Scientist: A phenylalanine in a target loop lies against the binder's sheet. The target is TBX5-A-like, a T-box transcription factor from Eumetazoa, possibly just one domain of it.

Its sequence is: MPAAVNNITTTTSSAQNFALTVGYSSPLPHGQLVSEPLQVELENKELWEKFHDIGTEMIITKNGRRMFPVVRSNITGLSPKEEYIIGLDLVPADENRYKYHNTEWAITGKAENLIPSRVFIHPDSPGTGAQWMRQVVSFQKLKLTNNLNDQSGHVILNSMHKYRPRIHVIPAKEYNMFSMKKGTFYTFTFPETEFMAVTAYQNPRVSCWLY

The starting 94-residue minibinder is: MKLLQIGKIKDEKLIKAVLKEMEEFAKKAEAKGFKAKGFQADDEGMYGLINNNLVIVQRLDEDNAILMVDEKAPKEIIEDMFKIVKDAEKELKK

Predicted structure:
């Protein structure tokens, strides 16, 4: 079972940007996949499918870059009066390292490891089921970095590696940031949101001009 | 799906001007009878669908951005995107 190696990181700058993450020595276990009536639906699924068809790439920077597109979801089936913590992490989608060559991504080796596995805790956490279900849950504030020494609470990724976003729904009564056990929370994934982390876009996505 | 590159912008002020003009893009498209869905905009860019065709302004870095649109998008929408870039360039030259 993964154990927390860092406390919840909060930072405040003069621009009032901060993020809440919890670091673990390895990714959290996959929680329960689905338990009716609980559902988490990806907002703007058609948009994500368009990006997926092209091959989604997301920029990572030393200082942190927002996801593009942003993960947004609609949650239903929560107990309205119970409190929940909602988190998002990014786990390796496979065990490969890639390069972009001749209009395709090609495997060049095994994935690199030994980076912190950070879970971004949605800043409205904890919230009641009614609060979470009232409006879209947006992860707009999540930022991606390639800086292994990041002190801003960004999510640290390896360039040229493929990642899968996961949304975790955690009953507040079950939350223990030091030891999250399988079976105490729910995890949702969306294949259309998988992406390649890059420091610069690789696929030109260019065609003939109409004019 | 095949994306058309409307333009590549290499000026931070021009990027901000274009993003500002694009904030109203969905509304203007709907006023012309097109269906806008899923538009989101922030300082990293903008994306959305017009008649189920992808529209993107994608910031590459501080000084660079690319505007792209599905080649199957209504021609008026494609033309409007070209005009937004051209008009923003003229404003910054003043």

What surrounds that residue?

Colleague: Target Phe68 meets binder Tyr47, Ile56 and Gln58. Nearby, the target offers a helix carrying Phe51 and Ile54, a loop with Arg65 and Arg66, and a tail ending at Tyr211. Every structure and binding effect here is computed, not measured.

Scientist: What does Q5G/Q58R do, in the binder's first and fifth strands?

Colleague: Predicted affinity is much higher, and this mutant becomes the parent sequence. Gln58 lay against target Phe68 and Tyr201, hydrogen bonding to the latter. The longer Arg58 touches both and bonds to target Val206's backbone instead. Gln5 grazed Val206, while Gly5 brushes target Cys208 and Trp209. Extra reach and a less crowded strand may both help, but their effects can't be separated.

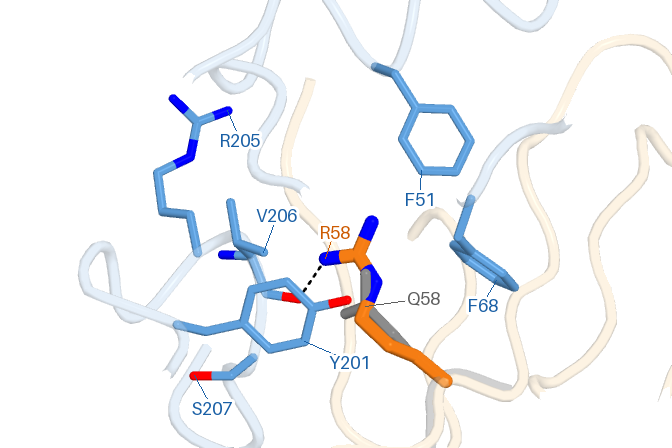
Q58R beside target Phe68, Tyr201 and Val206, with the old side chain gray, the new one orange and target residues blue. Throughout, dashed lines are the polar contacts of just the one model drawn; some don't hold up in repeat predictions, and the text doesn't count them.

Scientist: And L67Y, in the sixth strand?

Colleague: It ranks lower, so the parent stays. Neither residue holds a steady target contact, but binder Arg58 loses its hold on target Val206. The larger ring may act indirectly, through the binder's own packing.

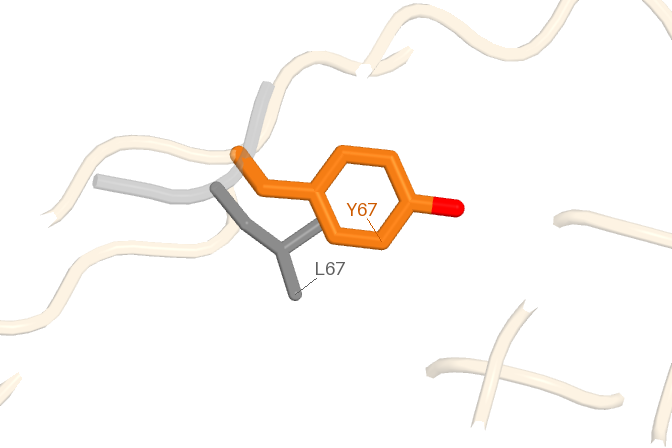
L67Y, with no target residue near enough to draw.

Scientist: What about M46Q, in the fourth strand?

Colleague: Computed binding goes down sharply. Both side chains only graze target Phe68, yet binder Met1 and Arg58 lose hydrogen bonds to the target's tail. Perhaps a polar amide supports the sheet less well than greasy methionine.

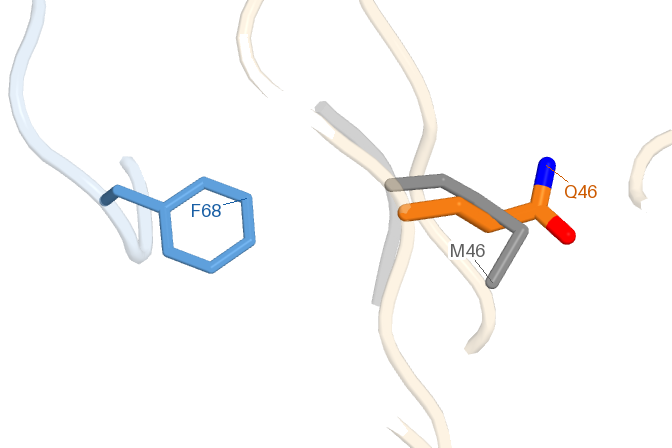
M46Q beside target Phe68.

Scientist: How does I66V fare, in the sixth strand?

Colleague: It is computed to be favorable and joins the parent sequence. Ile66 rested on target Ser207, whereas Val66 meets target Trp209. Valine keeps the branched shape that suits strands, and being one carbon smaller may let the tryptophan settle against it.

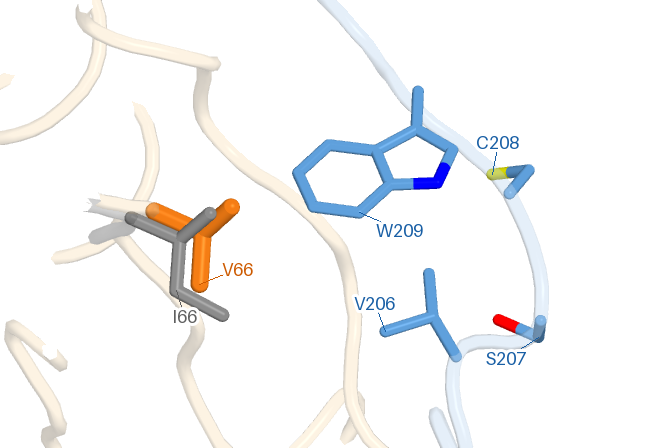
I66V beside target Ser207 and Trp209.

Scientist: What happens with G38D, in a loop?

Colleague: Predicted affinity is essentially unchanged, and Gly38 stays. Glycine skimmed target Asn44 and Leu47. Aspartate sits more firmly against them but brings its negative charge near target Glu43, so packing and repulsion may cancel.

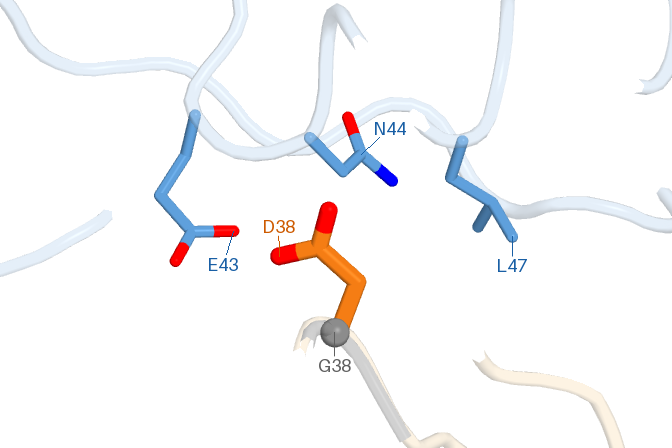
G38D beside target Glu43, Asn44 and Leu47.

Scientist: And R58F, in the fifth strand?

Colleague: That mutant ranks far lower. In the parent, Arg58 lies against target Tyr201. With phenylalanine, no reliable pose emerges, so there are no new contacts to interpret. A rigid ring may be a poor substitute for a flexible chain with a polar tip, even among aromatic neighbors.

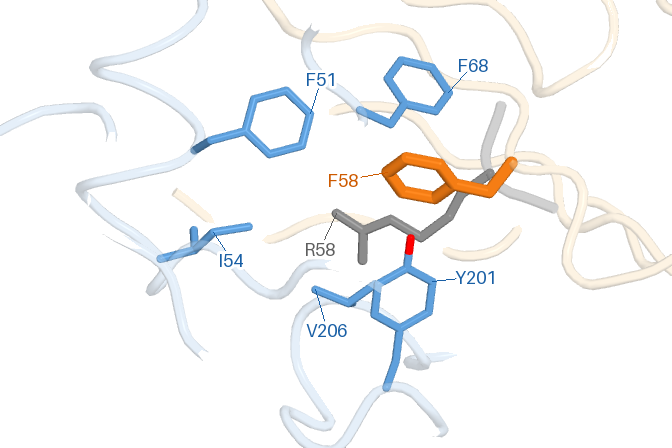
R58F with target Phe51, Phe68 and Tyr201.

Scientist: What does Q40Y do, in the third strand?

Colleague: Computed binding goes up, and Tyr40 enters the parent sequence. Gln40 leaned on target Arg72. Tyrosine instead covers target Val70 and Gln140 and hydrogen bonds to the latter, so a ring with a hydroxyl seems to suit this partly greasy, partly polar patch. Binder Arg58 also gains a bond to target Glu57's backbone.

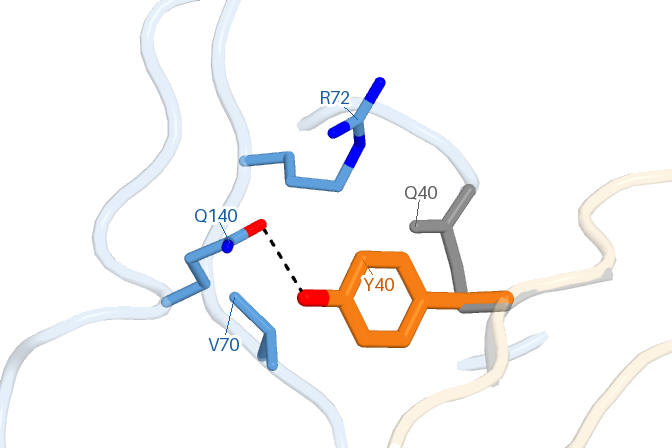
Q40Y beside target Val70, Arg72 and Gln140.

Scientist: How about Y40L/E44D, in that strand and the following loop?

Colleague: Predicted affinity is lower, and neither is kept. Leu40 still touches target Val70 but, lacking a polar group, gives up Gln140. Asp44 preserves Glu44's salt bridge to target Arg65. That points toward position 40, though the pair doesn't prove it, and the binder's first strand loses contacts too.

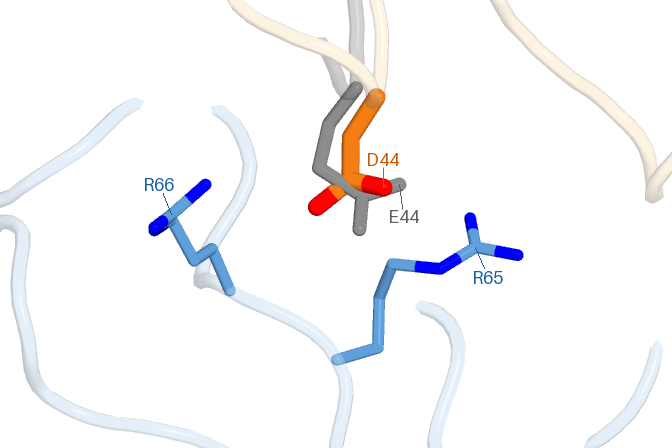
E44D beside target Arg65 and Arg66.

Scientist: And G45Y/R58L, in the fourth and fifth strands?

Colleague: The pair is computed to be strongly unfavorable. Gly45 only brushed target Phe68, while Tyr45 presses on it and bonds to target Arg66's backbone. Leu58 keeps target Phe68 and Tyr201 and adds Trp209, but loses arginine's contact with Ile59 and its bond to Glu57. A need for polarity at 58 would fit the phenylalanine result, although Tyr45 could also be responsible.

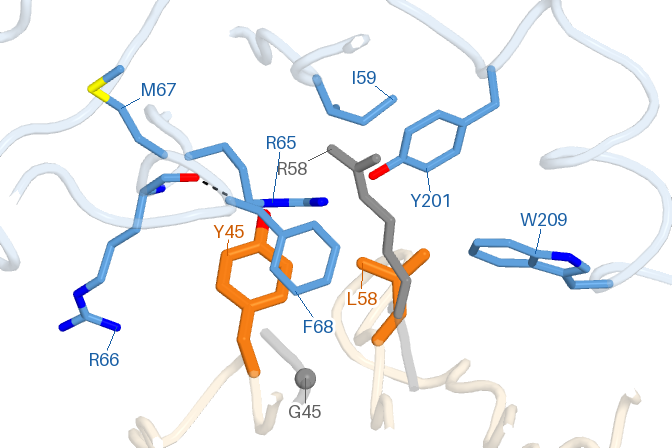
G45Y and R58L with target Ile59, Arg66, Phe68, Tyr201 and Trp209.

Scientist: What comes of E71I, in the loop after the sixth strand?

Colleague: Computed binding falls steeply. Glu71 hydrogen bonds to target Ser207, which isoleucine's side chain cannot do, and Ile71 finds no lasting partner. Binder Leu3 loses its backbone bonds to that serine as well, suggesting that glutamate helps hold the tail in place.

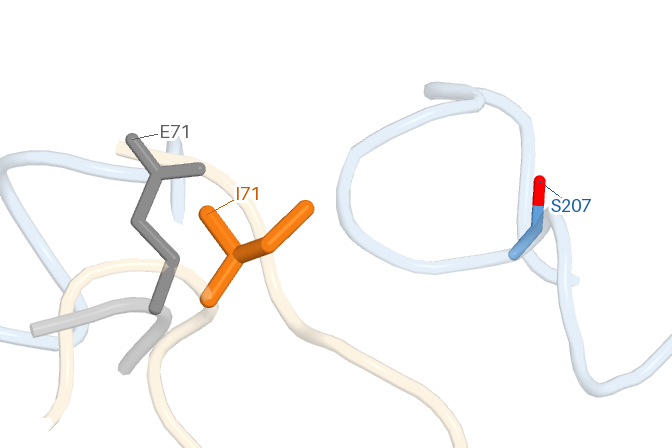
E71I beside target Ser207.

Scientist: And E89F, in the second helix?

Colleague: It ranks much lower. Neither residue touches the target consistently, though binder Leu3 again loses its bonds to target Ser207. The local contacts don't explain this result.

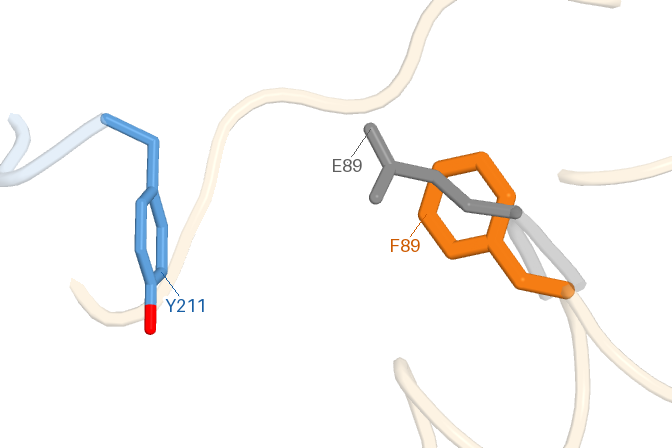
E89F with target Tyr211.

Scientist: What about M1R/L49Y, at the binder's amino terminus and in its fourth strand?

Colleague: Predicted affinity is far lower. Met1 lay against target Lys50 and Ile54, with a backbone bond to Asp53, whereas Arg1 makes only a backbone bond to Lys50. Leu49 fitted against target Glu46 and Leu47, which Tyr49 hardly reaches. The binder shifts position. Either added charge near the lysine or a bulkier ring could unsettle this helix contact.

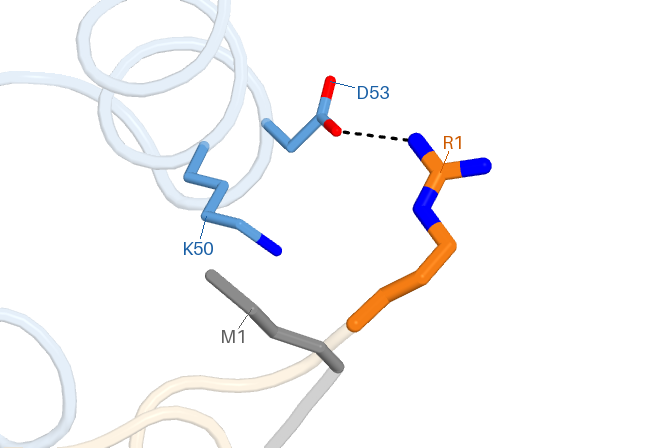
M1R beside target Lys50 and Asp53, with the old binder laid onto the new pose.

Scientist: How does G5K/K8E fare, both in the first strand?

Colleague: This mutant also ranks far below the parent. Gly5 pairs backbone to backbone with target Cys208 and Leu210, while Lys5 bonds to Tyr211's backbone instead. Lys8 lay on target Trp209, but Glu8 only grazes Cys208. A side chain at 5 may obstruct strand pairing, and glutamate suits an aromatic face less than lysine does. Either could contribute.

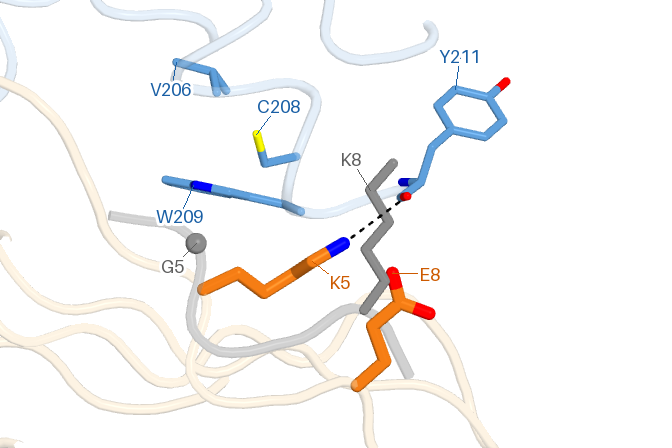
G5K and K8E beside target Cys208, Trp209 and Tyr211.

Scientist: And L54Y, in the fifth strand?

Colleague: It is computed to be highly unfavorable. Leu54 nestles against target Lys50 and Phe51. Tyr54 leaves Phe51, spreads over target Glu46, Leu47 and Lys50, and hydrogen bonds to Asn44. The pose moves and binder Met1 loses its original contacts, so the ring is probably too large for leucine's place.

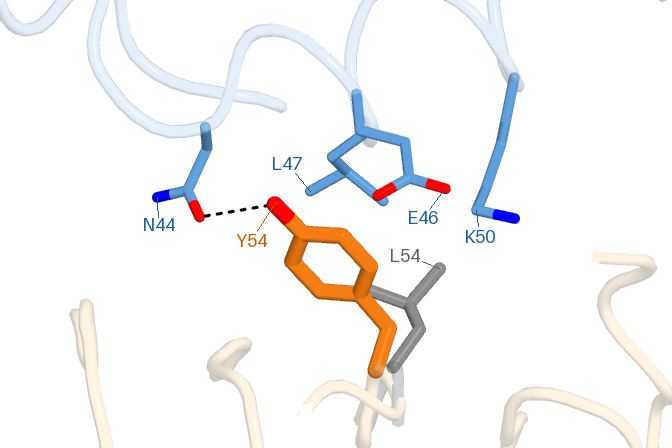
L54Y beside target Asn44, Glu46, Leu47 and Lys50, with the old binder laid onto the new pose.

Scientist: What does D42E/E89A do, in the third strand and second helix?

Colleague: Computed binding drops a long way. Asp42 forms a salt bridge with target Arg66, but the longer Glu42 loses it and merely skims target Val70 and Gln140. Position 89 has no steady contact either way. The acid's length may matter, but both mutants changing Glu89 fare poorly, so the cause is uncertain.

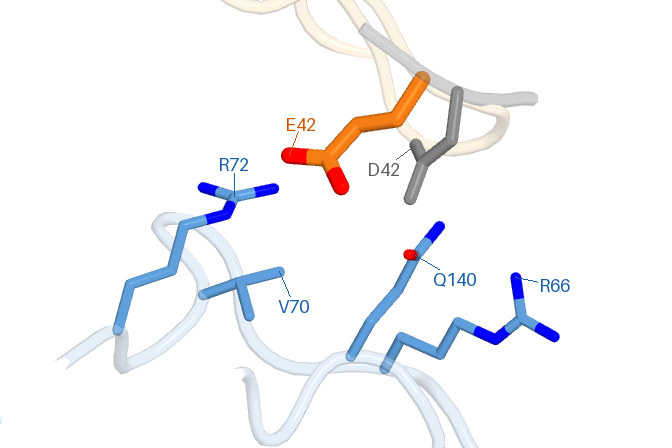
D42E with target Arg66, Val70 and Gln140.

Scientist: And L3A, in the first strand?

Colleague: Predicted affinity is much lower. Leu3 packs against target Ile54 and Val206 while its backbone pairs with target Arg205 and Ser207. Ala3 just brushes Ile54 and Arg205. The backbone bonds vanish too, suggesting that leucine's side chain anchors the strand between the target's helix and tail.

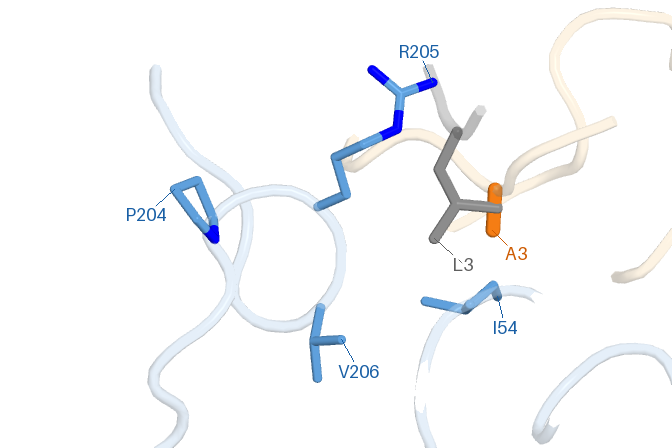
L3A beside target Ile54, Arg205 and Val206.

Scientist: Which design ranks highest overall?

Colleague: The one carrying Q5G/Q40Y/Q58R/I66V. It ranks far above the start and has a confidently predicted interface, though whether it really binds is unknown.

Its sequence is: MKLLGIGKIKDEKLIKAVLKEMEEFAKKAEAKGFKAKGFYADDEGMYGLINNNLVIVRRLDEDNAVLMVDEKAPKEIIEDMFKIVKDAEKELKK

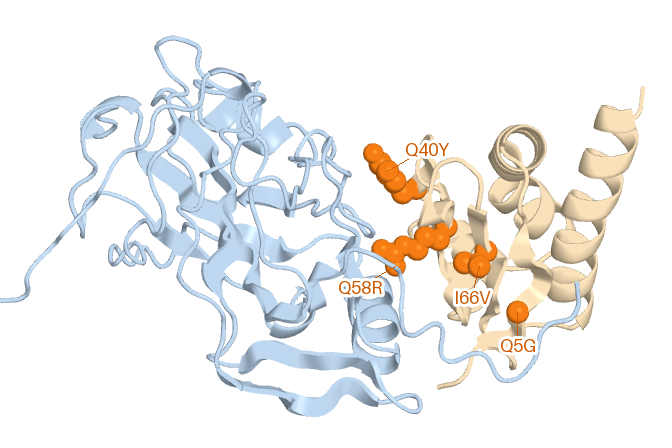
The final complex, with the target pale blue, the binder pale orange and side chains that differ from the start as orange spheres.

Scientist: So what does this target want from a binder?

Colleague: The predictions favor a strand that pairs with the target's tail from Arg205 to Tyr211, using binder Leu3 as a hydrophobic anchor and Gly5 along the paired backbone. Binder Lys8, Val66 and Met68 meet target Trp209, and Glu71 supplies a hydrogen bond to target Ser207.

Against the target's helix, they favor aliphatic side chains at binder positions 1, 49 and 54. Binder Tyr47 and Ile56 cover target Phe51 and Phe68, though neither is varied here. Position 58 seems to need a long, polar-tipped side chain such as arginine, and position 40 a tyrosine spanning target Val70 and Gln140. Acids at binder positions 42 to 44 answer target Arg65 and Arg66.

The predictions disfavor shrinking Leu3, putting a bulky ring at 54, or making 58 or 71 purely hydrophobic. They also argue for caution at binder Met46, Leu67 and Glu89, where mutations lower computed binding despite little or no direct contact with the target.